# Side-chain chemistry at a minibinder interface with an S1 motif protein

The target is an S1 motif domain-containing protein from Nitrososphaerota, possibly a single domain of it. Its binding site combines a largely hydrophobic patch, a neighbouring basic stretch and a strand surface bearing acidic residues.

Target sequence: MPKIDDLVIGTITSVSGNSWFADINSCYQGMLLGQDVFGRGSYPTATEMRERLDKGDIVFAKIANFDRQREPLISIADKNLGRIDSGELVRISPTRIPRLIGKRGSMIQMIEASTNATLTVGQNGLVVVSCEETNGLLKALAAIRMVDEQAHLVDLTDRVKKMLENDGV

Starting minibinder of 78 residues: MSEEEEAYSLLIAISFALWPRPPSKASELAKKILEIFSSEQMEEVERIWDEADEFTEELRNKLISFLKSAVRERRRRQ

Here is the predicted structure of the unmutated complex.
């Protein structure tokens, strides 16, 4: 269920009129208004809309409004929101997100430092892993999988650390 | 939304608020969390959060148990 101010990852599913629609891993689609991207009073062409965001593009957004009567509005206006230009999209259980982040970011920062990847985490359980090196990408994906599947283990942090130090991912 | 689902949603928000890197905007998220909880409830969350060095399953379970209790209390007041 979308909540106002949630940071979510979505995939653009369509461009219709003055809006984009996004799959935000919910029974509701997210709607991003063209006027919130191009400015009030703007009349972007269909081409201008698709050049900014097109079907299949991944976005990092905030839930701006939701009253359960209409599609939730999403926003990319805040700093560091918007299109994610590259990376592998992964889904995890939303209940595993606190473990993936760790206390004050301890787990996610360890993964990023060891792999040189950047992890963008949505509160909706979607994660984008961006890494220039294929080996780093594969290790980051493996670490995320371990967190999602093995969070019940008391030594999970040590297991992830050992896997990240190992060449045989 | 069940009490458990809302408690997990709150725990996720707290994890983002305590993560000191953009895009979380920890200050903004912390303000939203404080609007939901009394100062006494927030003190208890922080106390539980600091009981362990790592975010273990035991710590998560304690946090979820407390958050479910807090959600239940809020719903009774409505």
């Amino acid at each position: 269920m979308p909540k106002i101010d949630d940071l979510v990852i979505g995939t653009i599913t369509s461009v219709s009129g003055n809006s984009w629609f996004a799959d935000i891993n919910s029974c509701y689609q997210g709607m991003l208004l063209g006027q919130d991207v191009f400015g009030r009073g703007s009349y972007p062409t269909a081409t201008e809309m698709r050049e900014r965001l097109d079907k299949g593009d991944i976005v990092f957004a905030k839930i701006a409004n939701f009253d359960r009567q209409r599609e939730p509005l999403i926003s990319i206006a805040d700093k560091n929101l918007g299109r994610i230009d590259s990376g592998e999209l992964v889904r995890i259980s939303p209940t595993r997100i606190p473990r993936l982040i760790g206390k004050r970011g301890s787990m996610i920062q360890m993964i990023e430092a060891s792999t040189n990847a950047t992890l963008t985490v949505g509160q909706n359980g979607l994660v984008v892993v961006s890494c220039e090196e294929t080996n780093g990408l594969l290790k980051a994906l493996a670490a995320i999988r371990m967190v999602d599947e093995q969070a019940h283990l008391v030594d999970l942090t040590d297991r992830v650390k050992k896997m990240l130090e190992n060449d045989g991912v | 939304m069940s009490e458990e689902e809302e408690a997990y949603s709150l725990l996720i928000a707290i994890s983002f608020a305590l993560w000191p890197r953009p895009p979380s905007k920890a200050s903004e998220l912390a303000k939203k969390i404080l609007e939901i909880f009394s100062s006494e409830q927030m003190e208890e969350v922080e106390r539980i959060w600091d009981e362990a060095d790592e975010f273990t399953e035991e710590l998560r379970n304690k946090l979820i148990s407390f958050l479910k209790s807090a959600v239940r209390e809020r719903r009774r007041r409505q």

All structures and outcomes here are computed, and none has been tested by experiment. Each variant carries mutations in the binder and is compared with the parent, the best design up to that point.

## Helix 1 and the hydrophobic patch

S15T leaves the ranking essentially unchanged and is not adopted. Serine lies against target P98, and threonine keeps that contact while also reaching target I101. The extra methyl group appears to fit without offering an advantage.

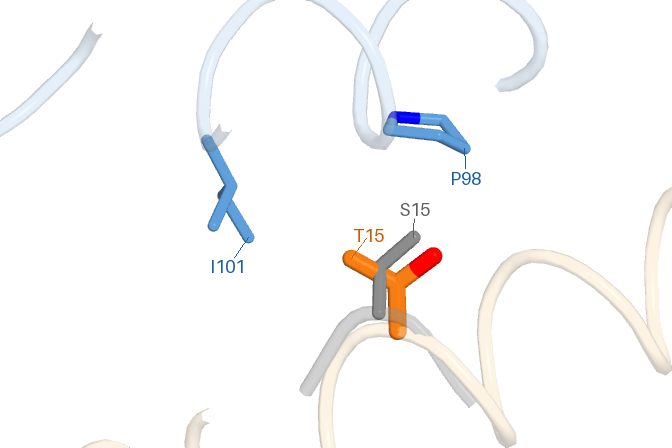
S15T beside target P98 and I101, with the old side chain in gray, the new one in orange and target residues in blue. These views use one predicted model apiece and draw its polar contacts as dashes; the text goes by what most predictions agree on, which may be fewer bonds.

L10M/S15G gives a large predicted loss. In the parent, L10 only grazes target K3 and S15 rests on target P98, whereas the variant cannot be placed reliably on the target. Glycine removes a side chain and may weaken helix 1, but its effect cannot be separated from that of methionine.

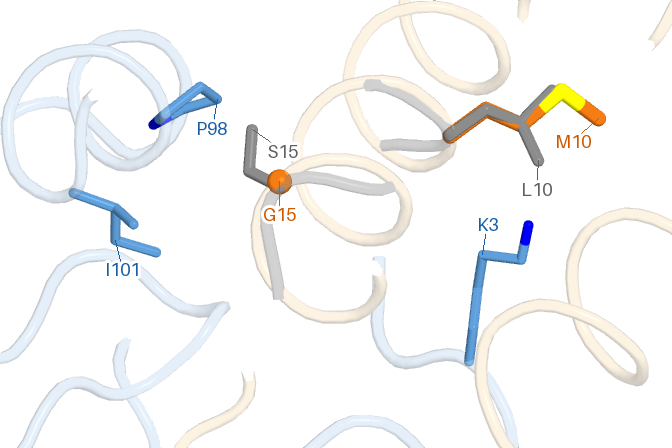
L10M/S15G with target K3, P98 and I101.

With F16Y, the modelled interface deteriorates sharply. Phenylalanine sits among target I97, I101, V121 and Q123. Tyrosine forms a hydrogen bond to the V121 backbone but gives up nonpolar contact with I97 and V121, suggesting that the pocket accommodates a hydroxyl poorly even when it finds a partner.

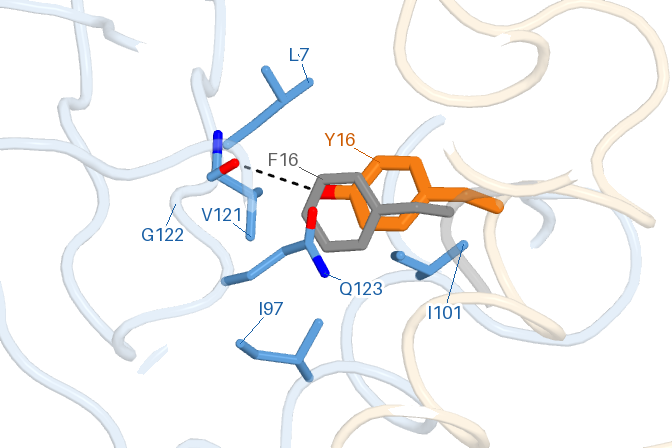
F16Y among target I97, I101, V121 and Q123.

## Helix 4 and the loop after helix 1

E57T ranks lower. Glutamate in helix 4 leans against target H152, while threonine only brushes that residue and target A151. The shorter, branched side chain probably lacks the necessary reach.

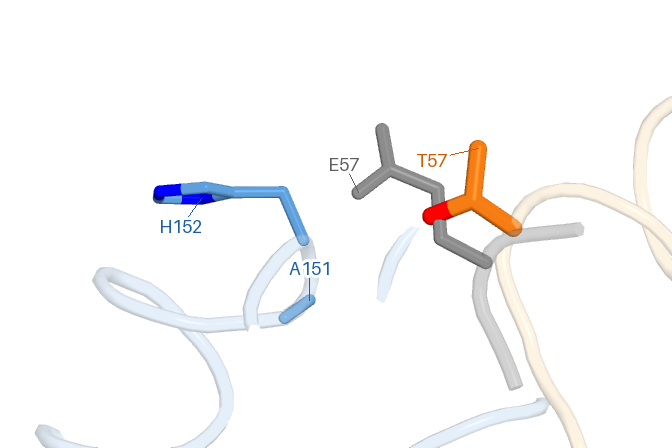
E57T near target A151 and H152.

W19Y/K32R/R74Y brings a predicted gain and becomes the parent. In the loop, Y19 preserves tryptophan's contacts with target I101, R104, G105 and I108 and adds a hydrogen bond to target Q109, so a hydroxyl seems to suit this more polar rim. In helix 2, R32 exchanges lysine's salt bridge to target D5 for one to D6 and bonds to the target I4 backbone. Position 74 makes no lasting contact in either form. No single mutation can be credited.

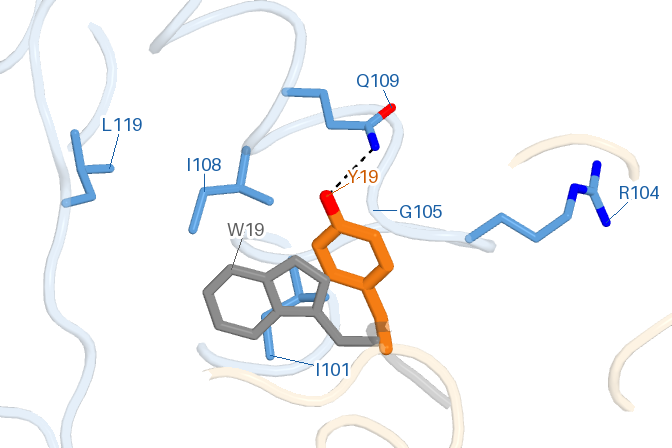
W19Y with target I101, R104, G105, I108 and Q109.

## Helices 2 and 3

The modelled interface improves with K25L, which is carried forward. Lysine touches target L7 in the parent, while leucine in its place on helix 2 also meets target F60, D78, N80 and L81. A branched hydrocarbon plausibly covers this partly nonpolar surface better than a charged chain. Next door, binder S24 gains a hydrogen bond to target N80.

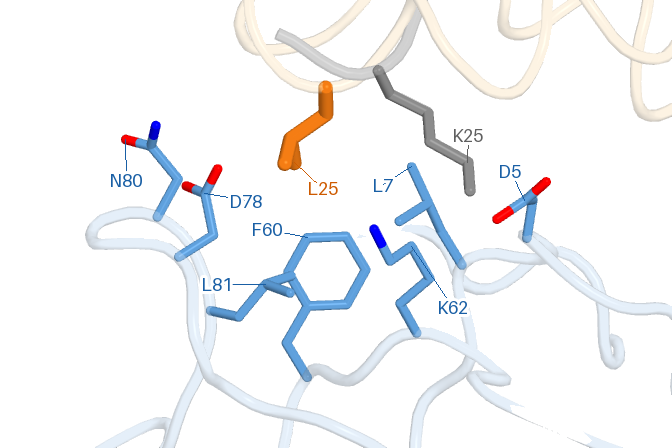
K25L with target L7, F60, D78, N80 and L81.

W49Y ranks level with the parent, which stays in place. Both aromatic residues in helix 3 lie against target K103 and share a backbone hydrogen bond with it, an arrangement that apparently does not require the larger ring.

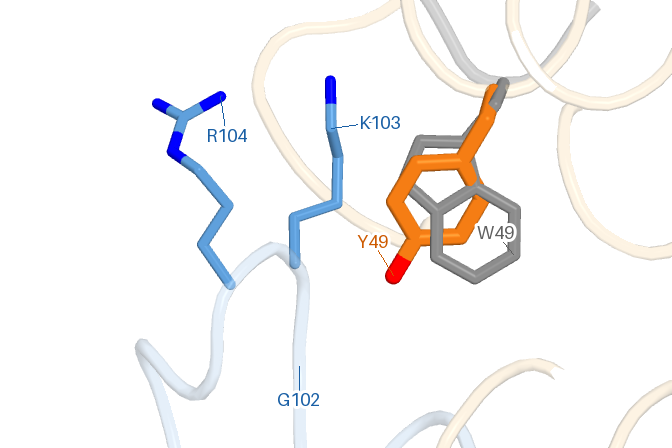
W49Y beside target G102, K103 and R104.

I33Q/R60N ranks higher and takes over as parent. Isoleucine in helix 2 has no persistent partner, but glutamine rests against target D5 and forms hydrogen bonds with target D6, Q123 and the I4 backbone. In helix 4, asparagine removes a positive charge near target R96 and only skims target T95. Added hydrogen bonding and reduced repulsion are both plausible causes, and neither is tested alone.

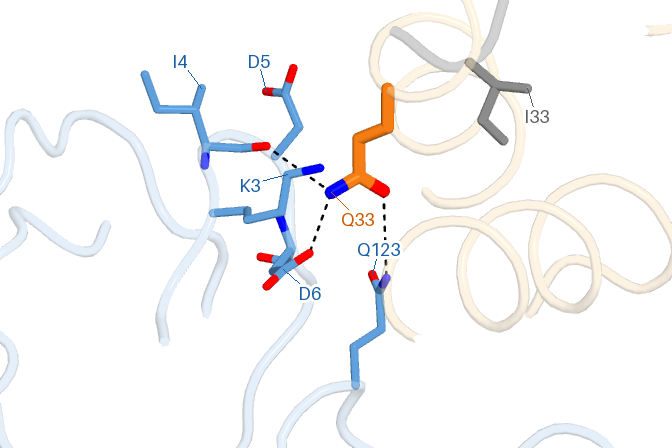
I33Q with target I4, D5, D6 and Q123.

## The loop and helix 1 around the patch

P20Y/W49Y produces a predicted loss. The loop proline makes no lasting contact, whereas Y20 reaches target I101, I108 and V121 and bonds to the backbone of target L119 and V121. Y49 again preserves the K103 contacts. However, binder Y19 loses target Q109 and binder R21 loses target I108. Since W49Y was neutral in an earlier parent, the likelier cause is that Y20 rearranges the loop at its neighbours' expense.

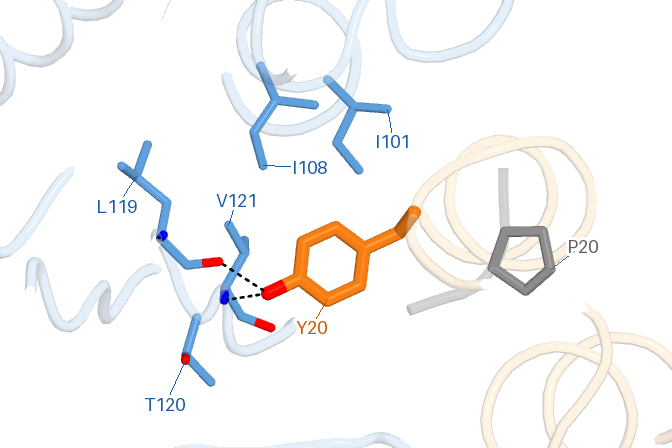
P20Y with target I101, I108, L119 and V121.

R21P also ranks lower. Arginine lies along target I108 and forms a salt bridge with target E112, and proline supplies neither interaction. Binder P22 also leaves target F60 and N80, so a change in loop shape may compound the missing charge.

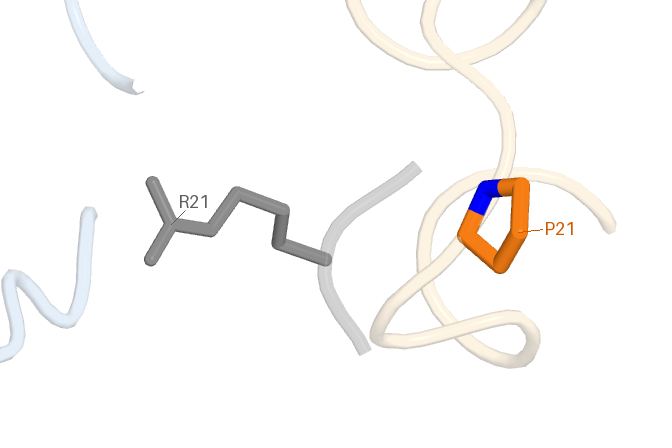
R21P, with the old binder superposed on the new pose and no target residue near enough to draw.

For E5K/F16Y, the predicted loss is large. Position 5 gives up only a marginal contact with target M1. Y16 again bonds to the target V121 backbone while losing nonpolar contact with that residue, and here with target L7 too. The resemblance to F16Y alone points to tyrosine as the main cause.

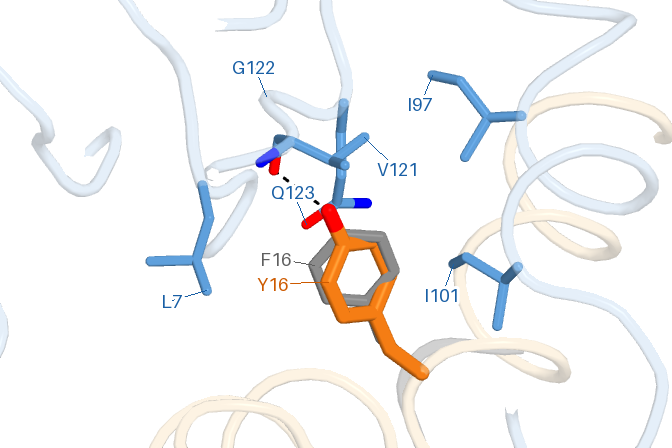
F16Y with target L7, I101, V121 and Q123.

L11F/F16M ranks far below the parent. F11 rests on target P98, as leucine does. M16 keeps target V121 and Q123 but trades L7 and I101 for I97 and G122, while binder Y19 loses target I108 and Q109. A flexible chain may be a poor substitute for the flat ring, although added bulk at position 11 could also be responsible.

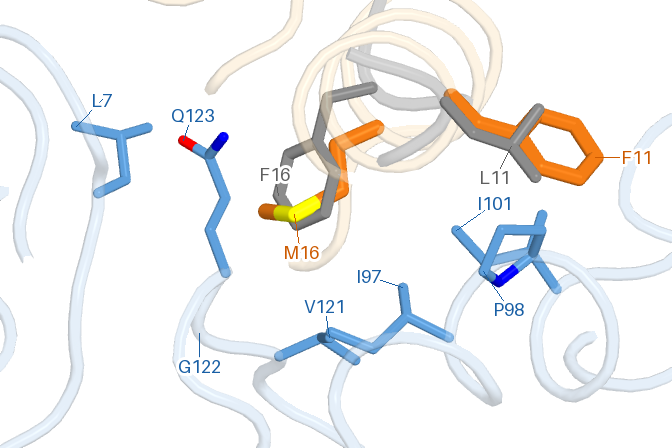
L11F/F16M with target L7, I97, P98, I101, V121 and Q123.

## The flanks of the interface

M1P/E54D makes no appreciable difference and is not retained. The binder's first residue shifts from target M1 and K3 to target R68. In the loop before helix 4, aspartate preserves glutamate's salt bridge to target R99 and hydrogen bond to target T157, suggesting that the carboxylate matters more than chain length.

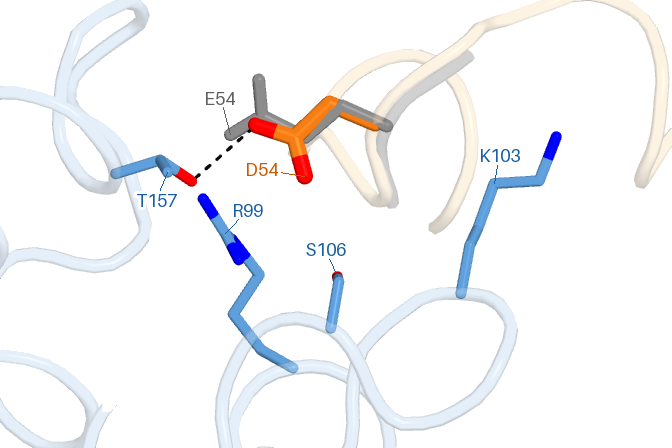
E54D with target R99 and T157.

The modelled interface deteriorates greatly with S9K/A26L/E57L. In helix 1, where serine only grazes target K3, lysine contacts it, bonds to the target M1 backbone and pairs with target D6. L26 meets target F60, replacing alanine's faint contact with target L7. L57 keeps target H152 but forfeits the salt bridge that glutamate makes with target R96 in this parent. Binder Q33 also loses its bond to target I4. These losses may outweigh the additions, but no one mutation can be blamed.

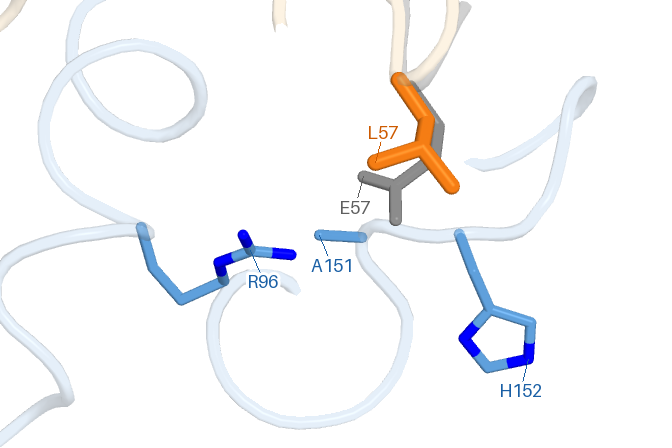
E57L with target R96, A151 and H152.

L25I/N60Y gives a large predicted loss. Leucine in this parent contacts target D78 and L81, while isoleucine retains only D78. Y60 replaces asparagine's slight contact with target T95 with a hydrogen bond to its backbone. Binder P22 loses target F60 and N80, and binder P23 meets them instead. Either altered branching at position 25 or bulk at position 60 could shift the fit.

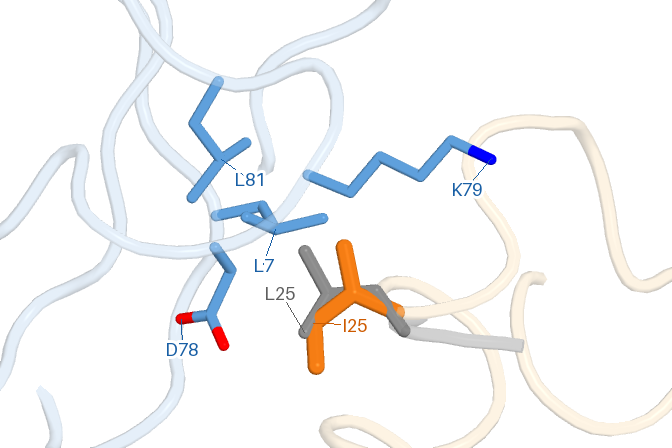
L25I with target L7, D78 and L81.

## The interface as a whole

The best design is the I33Q/R60N variant, which carries W19Y/K25L/K32R/I33Q/R60N/R74Y overall. It ranks far above the starting design, and its interface is predicted with confidence.

Final sequence: MSEEEEAYSLLIAISFALYPRPPSLASELAKRQLEIFSSEQMEEVERIWDEADEFTEELNNKLISFLKSAVREYRRRQ

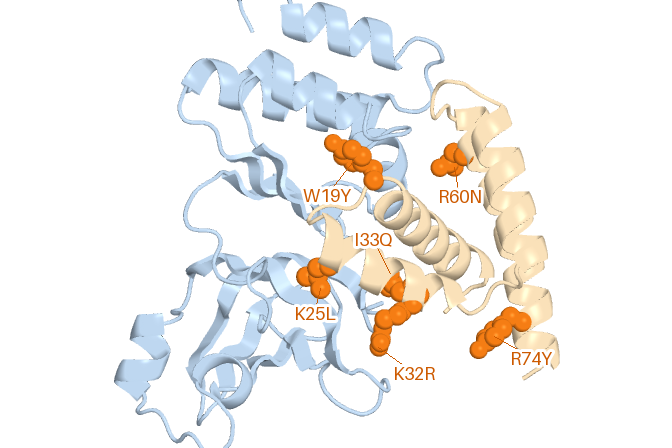
The final complex, with the target in pale blue, the binder in pale orange and side chains that differ from the start as orange spheres.

The predictions favor a nonpolar centre, with binder L11 and I12 against target P98, a small serine or threonine at position 15, and phenylalanine at position 16 against target I101 and V121. An aromatic residue at position 19 covers the rim, R21 reaches target E112, and leucine suits position 25 beside target L81. Polar R32 and Q33 complement target D5 and D6, although both entered alongside other mutations. On the basic side, the favored arrangement has tryptophan or tyrosine at position 49 by target K103, F55 and an acidic residue at 54 by target R99, glutamate at 57 by target R96 and H152, and a small neutral residue at 60.

The predictions argue most directly against tyrosine at position 16, proline at 21 and threonine at 57. Combined mutations also suggest caution with glycine at 15, methionine at 16 and a bulky residue at 20. Against this target, new contacts often fail to yield a predicted gain when established ones are lost with them.